# Supplementary note: redesigning a nanobody paratope against an HPt domain

## The chemical problem

The surface addressed here is awkward because it asks for two things at once. Greasy and aromatic side chains form a patch that a binder can cover only with nonpolar groups of the right size. Around that patch sit several acidic residues, which favor positive charge and penalize negative charge, and along one side lie asparagines that offer hydrogen bonds. A binder has to fill the first region without neglecting the others.

The target is an HPt domain-containing protein from Candidatus Marinimicrobia. HPt domains are small helical proteins that relay phosphoryl groups in signalling pathways. The binder is a nanobody of 113 residues, and both chains are numbered sequentially. All structures and outcomes below are computed: the binding calls reflect predicted interface quality, and no experiment stands behind them.

Target sequence: MTEDYLNDPEFIIIRREYLDDLRAKAPENLASAQAGNFEPVRTFGHNLKGNGTSFGFQRISELGADIEKAAIEGAQDILLDRLPKLIEFLGEVTL

Starting binder sequence: QVQLQESGGGLVQPGGSLRLSCAASGTPIDLLLIGWYRQAPGKERELVASILGGDFIKYAESVEGRFTISRDNVKNTLYLQMNSLKPEDTAMYYCRDFMHMSWGQGTQVTVSS

A model of the two together, with the target as the first chain:
Amino acid sequence: MTEDYLNDPEFIIIRREYLDDLRAKAPENLASAQAGNFEPVRTFGHNLKGNGTSFGFQRISELGADIEKAAIEGAQDILLDRLPKLIEFLGEVTL
Amino acid sequence: QVQLQESGGGLVQPGGSLRLSCAASGTPIDLLLIGWYRQAPGKERELVASILGGDFIKYAESVEGRFTISRDNVKNTLYLQMNSLKPEDTAMYYCRDFMHMSWGQGTQVTVSS
């Protein structure tokens, strides 16, 4: 029932826009993490965690949770692992 | 399960402002994928603004910079603040919940001198 909307033609267009938005933002957030600037990365991770599943991408929510937690803790090594994995996933998914 | 009721429409002069409200019941509004559509006479229904997943906000190009979508989780209400209104904004405005594919009944906005 709650997943019927994911295949609605109007919502598929919105899901593509969501993915394109993330494809633009993920490299910027990787650069921020490389520079040690974790505040925008925390916000990015928080948003991924909260909305990925709603757009039909459980993996995005899982990576978002890891990214948010790592950003809060200042765990740069985790961020530099997880953000490239997000970028890789975004490159593989198609609608 | 989700019921949507729009209000706040009316007659306004060009350059004026209105704030539309969409009261939701049945589900907390911060859990909805929700937005505003409009339909002018003889035209297709078009997306005006949406606020999805709490932070993914989109506007139609024709309203960007003039309209602001927001929500109040306490009142369980979605808003559309419409500024610098133009005659071409004249339409029936609807709120829509994408997850339950639900529509409100609409509220009329007429921009005319």
């Amino acid at each position: 029932m709650t997943e019927d909307y994911l295949n609605d033609p109007e919502f598929i267009i919105i899901r593509r826009e969501y993915l394109d938005d993330l494809r633009a933002k993920a490299p910027e957030n990787l650069a921020s993490a490389q520079a040690g600037n974790f505040e925008p990365v925390r916000t990015f991770g928080h948003n991924l965690k909260g909305n990925g599943t709603s757009f039909g991408f459980q993996r995005i929510s899982e990576l978002g949770a890891d990214i948010e937690k790592a950003a809060i803790e200042g765990a740069q090594d985790i961020l530099l692992d997880r953000l490239p994995k997000l970028i890789e996933f975004l490159g593989e998914v198609t609608l | 399960q989700v019921q949507l009721q729009e209000s706040g429409g009316g007659l306004v002069q060009p350059g004026g402002s209105l704030r539309l409200s969409c009261a939701a019941s049945g589900t907390p509004i911060d859990l909805l994928l929700i937005g505003w559509y409009r339909q002018a006479p003889g035209k297709e229904r078009e997306l005006v603004a949406s606020i999805l997943g709490g932070d993914f906000i989109k506007y139609a190009e024709s309203v960007e910079g003039r309209f602001t979508i927001s929500r109040d989780n306490v009142k369980n209400t979605l808003y559309l603040q419409m500024n610098s209104l133009k005659p071409e904004d004249t339409a029936m405005y609807y709120c829509r919940d994408f997850m339950h594919m639900s529509w409100g009944q609409g509220t009329q906005v007429t921009v005319s001198s």

In the starting model, binder L33 (CDR1) sat against target F11 and S54, and L52 (CDR2) against target I14 and F55. Binder F56 (CDR2) covered target E17, Y18 and D21, while D55 (CDR2) hydrogen-bonded to target N47. In CDR3, binder R96 formed salt bridges with target D8 and E10, F98 covered target F11 and I14, and M99 met target Y5. Framework Y37 hydrogen-bonded to target E10. Each step below was compared with the best design so far, called the parent.

## Step 1: G53L/F98G/M101I

For the G53L/F98G/M101I variant, the interface with the target was predicted to bind far worse, and the parent stayed as it was. In the parent, G53 (CDR2) lightly touched target N51, F98 (CDR3) covered target F11 and I14, and M101 (CDR3) grazed target D4. The variant gave no trustworthy placement, so its new contacts cannot be read. Losing the F98 ring, which left nothing to cover two nonpolar residues, may have contributed, but the three changes were not separated.

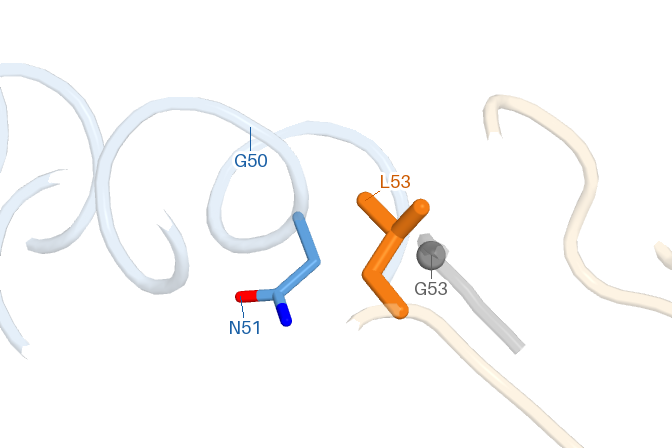
Close-up of G53L, with the old side chain in gray, the new one in orange and target residues G50 and N51 in blue. Throughout, dashed lines are the polar contacts of just the one model drawn; the discussion ignores those that don't recur across predictions.

## Step 2: L33W

What L33W did, basically, was reduce predicted binding, and by a wide margin; the parent was kept. L33 lies in CDR1, where its side chain rested on target F11 and S54. Tryptophan is also nonpolar, but it is much larger. The model found no reliable pose for it, so the likeliest reading, an inference only, is that the space beside F11 did not accommodate the extra bulk.

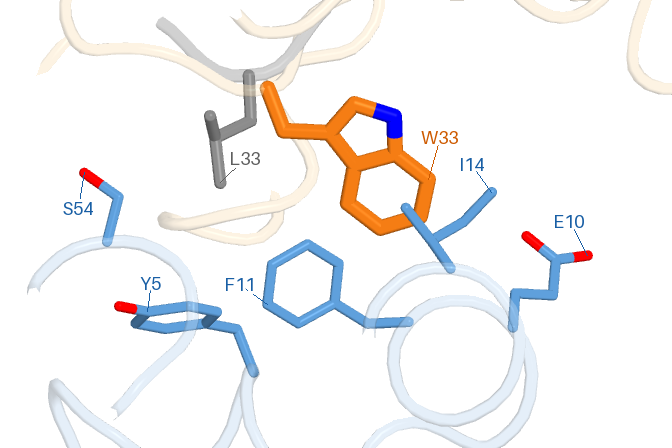
Close-up of L33W, with target residues Y5, E10, F11, I14 and S54.

## Step 3: G54P

Quick pass on G54P: in prediction, it seemed to help binding, and the variant became the new parent. G54 sits in CDR2 and made no steady contact with the target. Proline in its place rested against target N47, G50 and N51. Glycine has no side chain to offer, so the gain plausibly came from the added surface. Because this was a single change, the predicted improvement belongs to it alone.

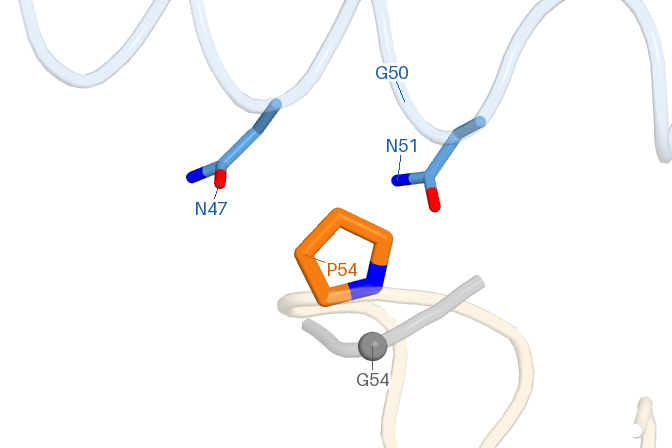
Close-up of G54P, with target residues N47, G50 and N51.

## Step 4: F56L

When introduced into this binder, F56L impaired predicted binding to the target, so the parent with P54 was retained. F56, in CDR2, had covered target E17, Y18, D21 and F55. Leucine kept only the contact with Y18, and the neighboring P54 lost its contacts with target G50 and N51. The smaller side chain probably covered too little here, with L52 and G53 beside it.

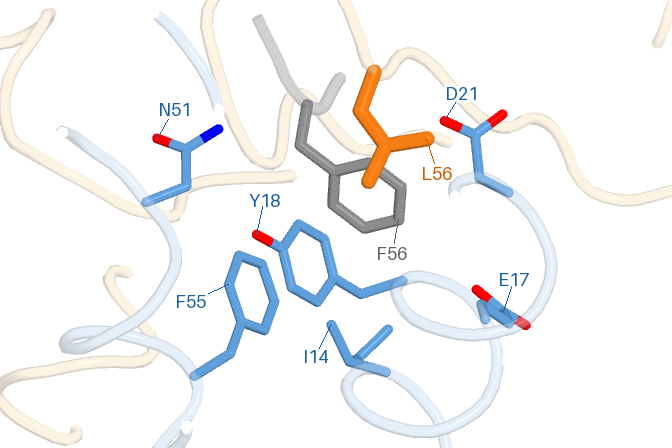
Close-up of F56L, with target residues I14, E17, Y18, D21, N51 and F55.

## Step 5: G53Q/D55S/F98S

My guess is that G53Q/D55S/F98S weakened binding, since the variant was predicted to be worse; the parent was unchanged. In CDR2, Q53 made only light contact with target G50 and N51. D55 had hydrogen-bonded to target N47 and N51, whereas S55 merely brushed N51. In CDR3, S98 kept target F11 but lost I14. Elsewhere, L33 lost target S54, Y37 its hydrogen bond to E10 and L52 its contact with I14, while W103 gained E10. Small, polar serine is a poor substitute for a phenyl ring against nonpolar residues, which may explain part of the loss.

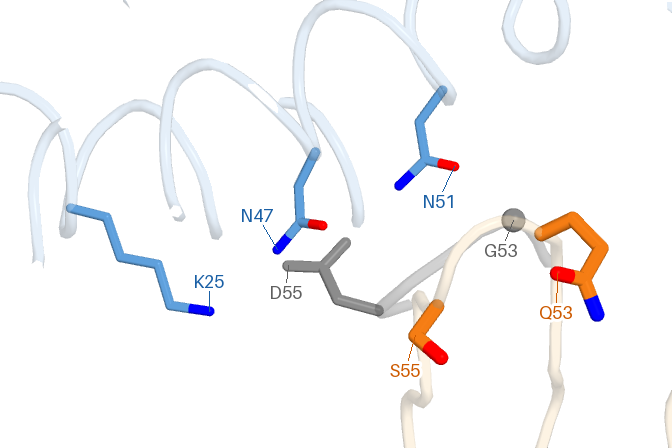
Close-up of D55S and G53Q, with target residues K25, N47 and N51.

## Step 6: G53K/P54H

For the G53K/P54H variant, the interface with the target was predicted to bind worse, and the parent was not replaced. Both positions are in CDR2. The backbone of K53 gained a hydrogen bond to target N51, and H54 kept P54's neighbors, N47, G50 and N51, while adding H46. Yet L52 lost target I14, and D55 lost both its hydrogen bond and its packing contact with N47. The local gains may not have repaid those losses, though the pair cannot be divided into separate effects.

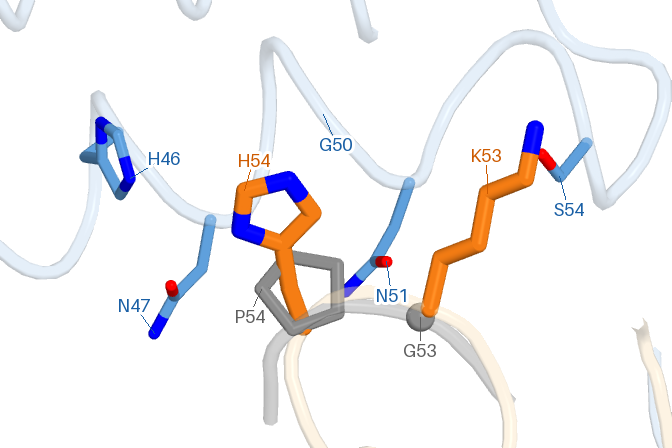
Close-up of P54H and G53K, with target residues H46, N47, G50, N51 and S54.

## Step 7: L33I/P54H

What L33I/P54H did, basically, was reduce predicted binding, so the parent carried on unchanged. In CDR1, I33 held the contacts that L33 had made with target F11 and S54 and added F55. In CDR2, H54 only grazed target N47 and N51, where P54 had rested on N47, G50 and N51. The visible loss was therefore at position 54, but since the changes came together, that does not prove which one was responsible.

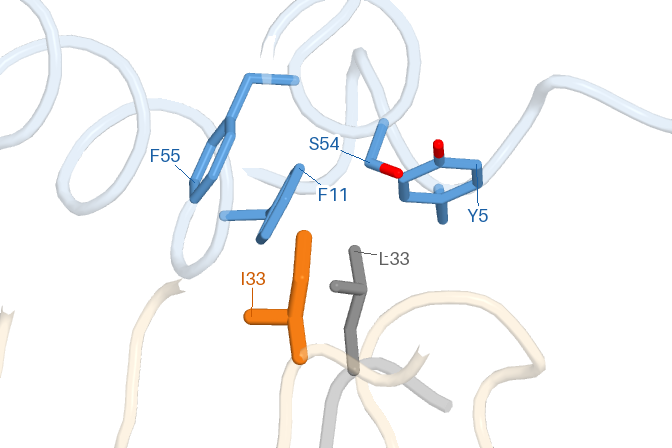
Close-up of L33I, with target residues Y5, F11, S54 and F55.

## Step 8: F98E

Quick pass on F98E: in prediction, it seemed to hurt binding severely, and the parent stood. F98, in CDR3, had covered target F11 and I14. Glutamate swaps that nonpolar ring for a negative charge, and no dependable pose resulted. A charge is costly to bury against nonpolar residues, and target E10 and D8 nearby are negative as well, so a clash of chemistry is the probable cause. With only one change made, the predicted drop can be assigned to it.

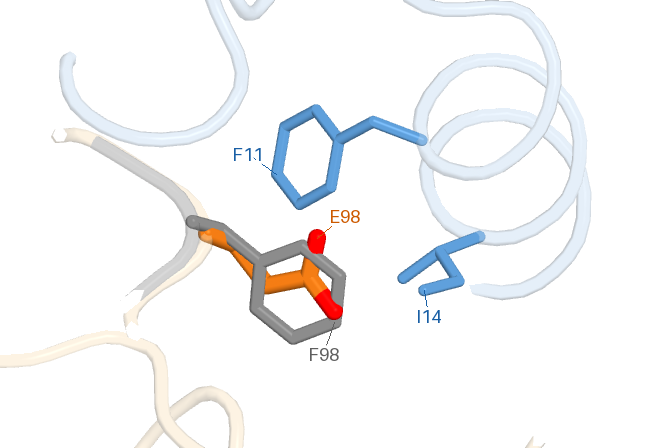
Close-up of F98E, with target residues F11 and I14.

## Step 9: L52I/G53T/F56L

When introduced into this binder, L52I/G53T/F56L improved predicted binding to the target, and the triple variant became the new parent. All three changes lie in CDR2. I52 touched target I14, E17, Y18 and F55, where L52 had reached only I14 and F55. T53 gained Y18 and F55 in place of G53's faint touch on N51, and L56 kept only D21. L33 also gained target F55, while P54 lost G50 and N51 and D55 lost its packing on N47. The new coverage from 52 and 53 may have made up for the smaller residue at 56; F56L alone had been predicted to do harm.

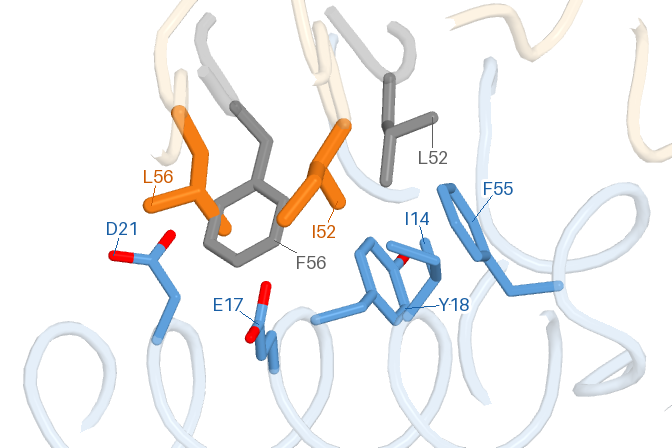
Close-up of L52I and F56L, the old binder laid onto the new pose, with target residues I14, E17, Y18, D21 and F55.

## Step 10: L33I/F98Y

My guess is that L33I/F98Y strengthened binding, as the predicted gain was large; both changes were carried into the new parent. The listed contacts barely account for it. In CDR1, I33 met the same target residues as L33, F11 and F55. In CDR3, Y98 met the same three as F98: E10, F11 and I14. Tyrosine keeps the aromatic ring and adds a polar hydroxyl, which might suit a site that mixes nonpolar residues with E10. Which of the two changes mattered more was not tested.

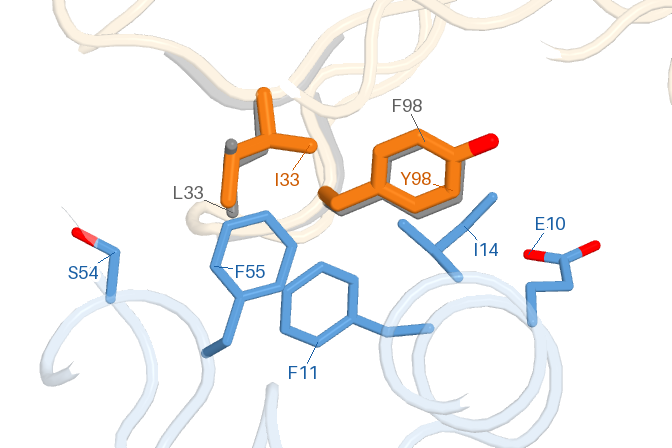
Close-up of F98Y and L33I, with target residues E10, F11, I14, S54 and F55.

## Step 11: I52F/T53P/Y98F

For the I52F/T53P/Y98F variant, the interface with the target was predicted to bind far worse, leaving the parent in place. In CDR2, I52 had touched target I14, E17, Y18 and F55, and T53 had touched Y18 and F55. In CDR3, Y98 had covered E10, F11 and I14. No credible pose emerged, so there are no new contacts to explain the drop, and the three changes cannot be told apart.

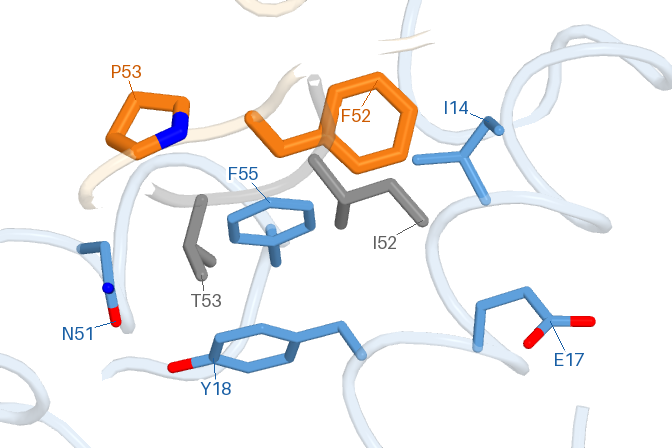
Close-up of I52F and T53P, the variant laid onto the earlier design's pose, with target residues I14, E17, Y18, N51 and F55.

## Step 12: S50Q/T53A/R96S

What S50Q/T53A/R96S did, basically, was reduce predicted binding by a large amount, and the parent was kept. In CDR2, Q50 touched target I14 as lightly as S50 had, and A53 kept F55 but lost Y18. In CDR3, R96 had formed salt bridges with target D8 and E10, whereas S96 met nothing steadily. New contacts did appear, from I33 to I14, from L56 to Y18 and from the D55 backbone, which hydrogen-bonded to K25, but Y37 lost E10 and M101 lost Y5. Losing the positive charge opposite two acids is the likeliest contributor.

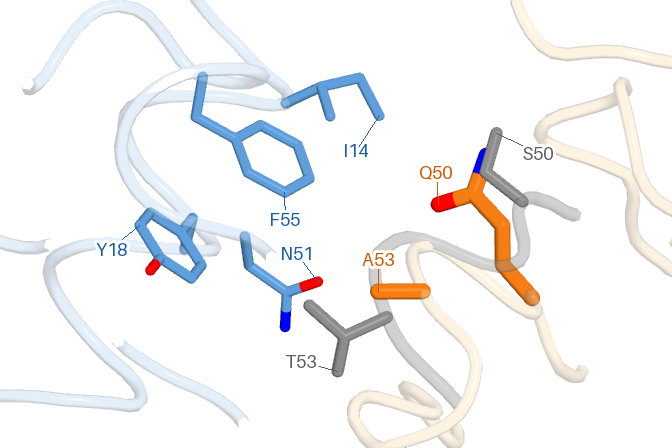
Close-up of T53A and S50Q, with target residues I14, Y18, N51 and F55.

## Step 13: I52L/L56F

Quick pass on I52L/L56F: in prediction, it seemed to hurt binding, and the parent was not displaced. Both positions are in CDR2. L52 kept only target I14 of I52's four neighbors, while F56 covered E17, Y18 and D21 where L56 had touched D21 alone. Y37 gained a hydrogen bond to target E10, T53 gained N51, and the D55 backbone gained a hydrogen bond to K25, but R96 lost its salt bridge with D8. The wider reach at 56 apparently did not offset what was lost at 52 and 96.

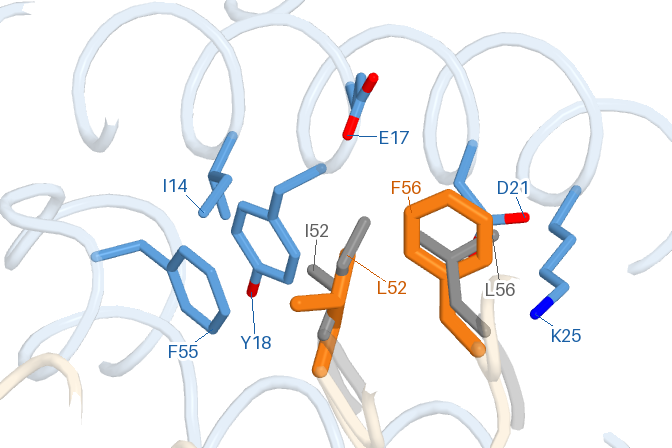
Close-up of I52L and L56F, with target residues I14, E17, Y18, D21, K25 and F55.

## Step 14: I52F/T53S/L56F

When introduced into this binder, I52F/T53S/L56F greatly impaired predicted binding to the target, so the parent remained. In CDR2, F52 kept target I14 and F55 but gave up E17 and Y18. S53 exchanged Y18 and F55 for N51, and F56 again covered E17, Y18 and D21. D55 gained a salt bridge and a backbone hydrogen bond to target K25, plus packing on N47, while R96 lost its salt bridge with D8. Serine lacks threonine's methyl group, which may have cost nonpolar contact at 53, but no single change can be blamed.

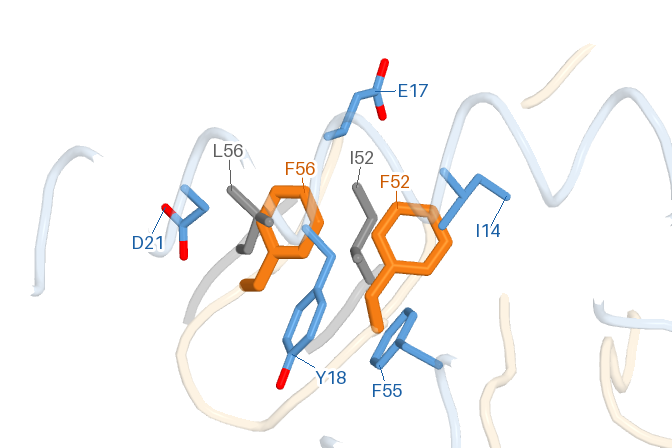
Close-up of I52F and L56F, with target residues I14, E17, Y18, D21 and F55.

## Step 15: T53P/L56F/M99L

My guess is that T53P/L56F/M99L weakened binding, the predicted loss being large; the parent did not change. In CDR2, P53 only skimmed target G50 and N51, whereas F56 covered E17, Y18 and F55. In CDR3, L99 kept Y5 but lost M1 and S54. I33 traded target F55 for Y5, I52 lost I14 and E17, L47 gained I14 and P54 gained N47. The contacts around I52 were evidently disturbed, but the source of the disturbance is unclear.

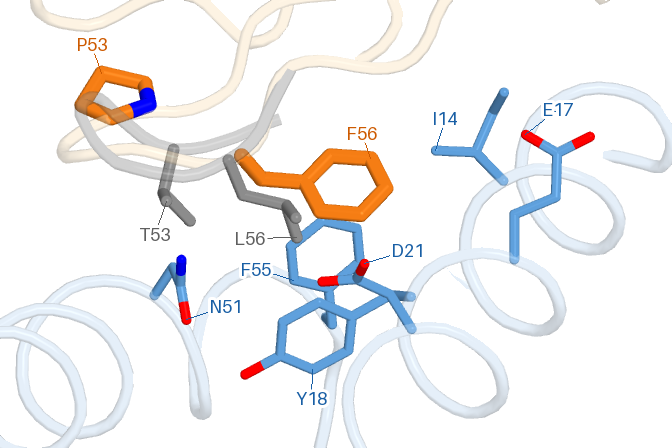
Close-up of L56F and T53P, the old binder laid onto the new pose, with target residues I14, E17, Y18, D21, N51 and F55.

## Step 16: I52L/L56V/Y98L

For the I52L/L56V/Y98L variant, the interface with the target was predicted to bind far worse, and the parent held. In CDR2, L52 kept target I14 and F55 but lost E17 and Y18, while V56 stayed on D21. In CDR3, L98 kept F11 and I14 but lost E10. Y37 gained a hydrogen bond to E10, and R96 lost its salt bridge with D8. Leucine has neither the ring nor the hydroxyl of tyrosine, a plausible part of the drop.

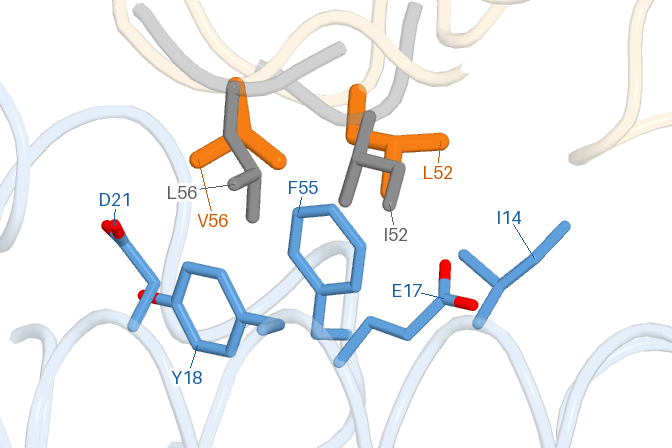
Close-up of I52L and L56V, with target residues I14, E17, Y18, D21 and F55.

## Step 17: L56A/R96P/Y98F

What L56A/R96P/Y98F did, basically, was reduce predicted binding, again by a wide margin, so the parent stayed. A56 (CDR2) still touched target D21. In CDR3, P96 made no steady contact, ending R96's salt bridges with D8 and E10, while F98 kept Y98's neighbors and added D8. I33 gained S54, and the Y37 side chain hydrogen-bonded to the backbone of E10, but I52 lost I14, T53 lost F55 and K58 lost its salt bridge with E17. Fewer charge pairs with an acidic target probably mattered.

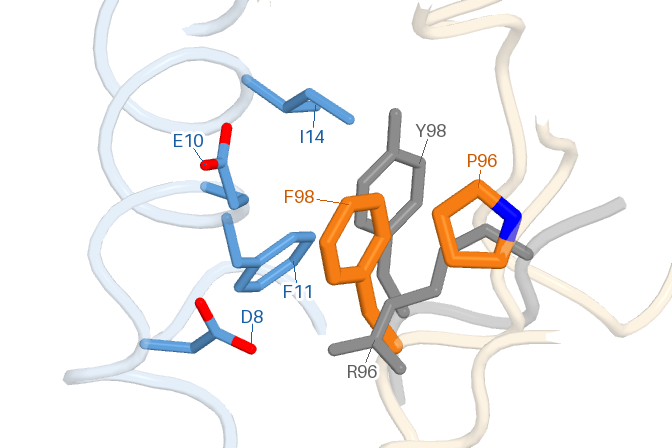
Close-up of Y98F and R96P, with target residues D8, E10, F11 and I14.

## Step 18: H100Y

Quick pass on H100Y: in prediction, it seemed about neutral for binding, and the parent was left as it was. H100 sits in CDR3 and rested on target M1. Y100 rested on the same residue, and no other contact shifted. Both side chains are aromatic rings able to lie against a methionine, which fits the lack of any clear difference.

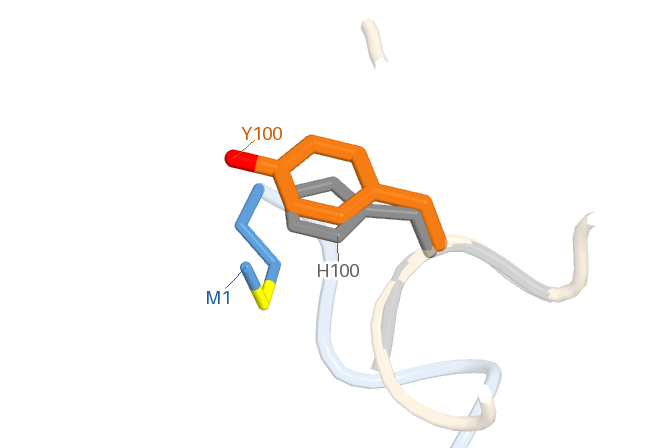
Close-up of H100Y, with target residue M1.

## The resulting design

The best design was the parent established at step 10. It carried L33I, L52I, G53T, G54P, F56L and F98Y relative to the start, and was predicted to bind far better, with a confident modelled interface.

Final binder sequence: QVQLQESGGGLVQPGGSLRLSCAASGTPIDLLIIGWYRQAPGKERELVASIITPDLIKYAESVEGRFTISRDNVKNTLYLQMNSLKPEDTAMYYCRDYMHMSWGQGTQVTVSS

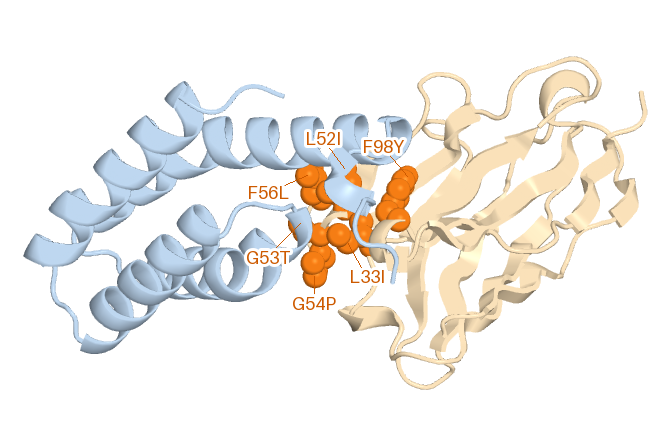
The whole final complex, with the target in pale blue, the binder in pale orange and the side chains that differ from the start as orange spheres.

## What this target wants from a binder

The predictions favor an aromatic residue at binder position 98, over target F11 and I14. Glutamate alone was severely harmful there, and glycine, serine and leucine appeared only in losing combinations. Tyrosine arrived with the largest single-step gain, but always alongside other changes, so its edge over phenylalanine is likely rather than isolated. At position 33, a medium-sized aliphatic residue is favored and tryptophan is to be avoided; leucine and isoleucine were never compared on their own.

In CDR2, the favored set is isoleucine at 52, threonine at 53 and leucine at 56, taken together. Leucine at 56 was harmful without its partners, and each later departure from the set was predicted to be worse, though always in combination. Proline at 54 has the clearest support, having helped by itself, while histidine there appeared only in weaker variants. Aspartate at 55 is worth keeping for target N47, with the caution that its one replacement was tested in company.

Positive charge belongs opposite the target's acids: arginine at 96 facing D8 and E10, and lysine at 58 facing E17. Both variants that removed the arginine fared far worse, although other changes accompanied them. Position 100 looks tolerant, accepting histidine or tyrosine. Above all, the predictions advise against placing negative charge over the nonpolar patch, and against judging a CDR2 residue apart from its neighbors.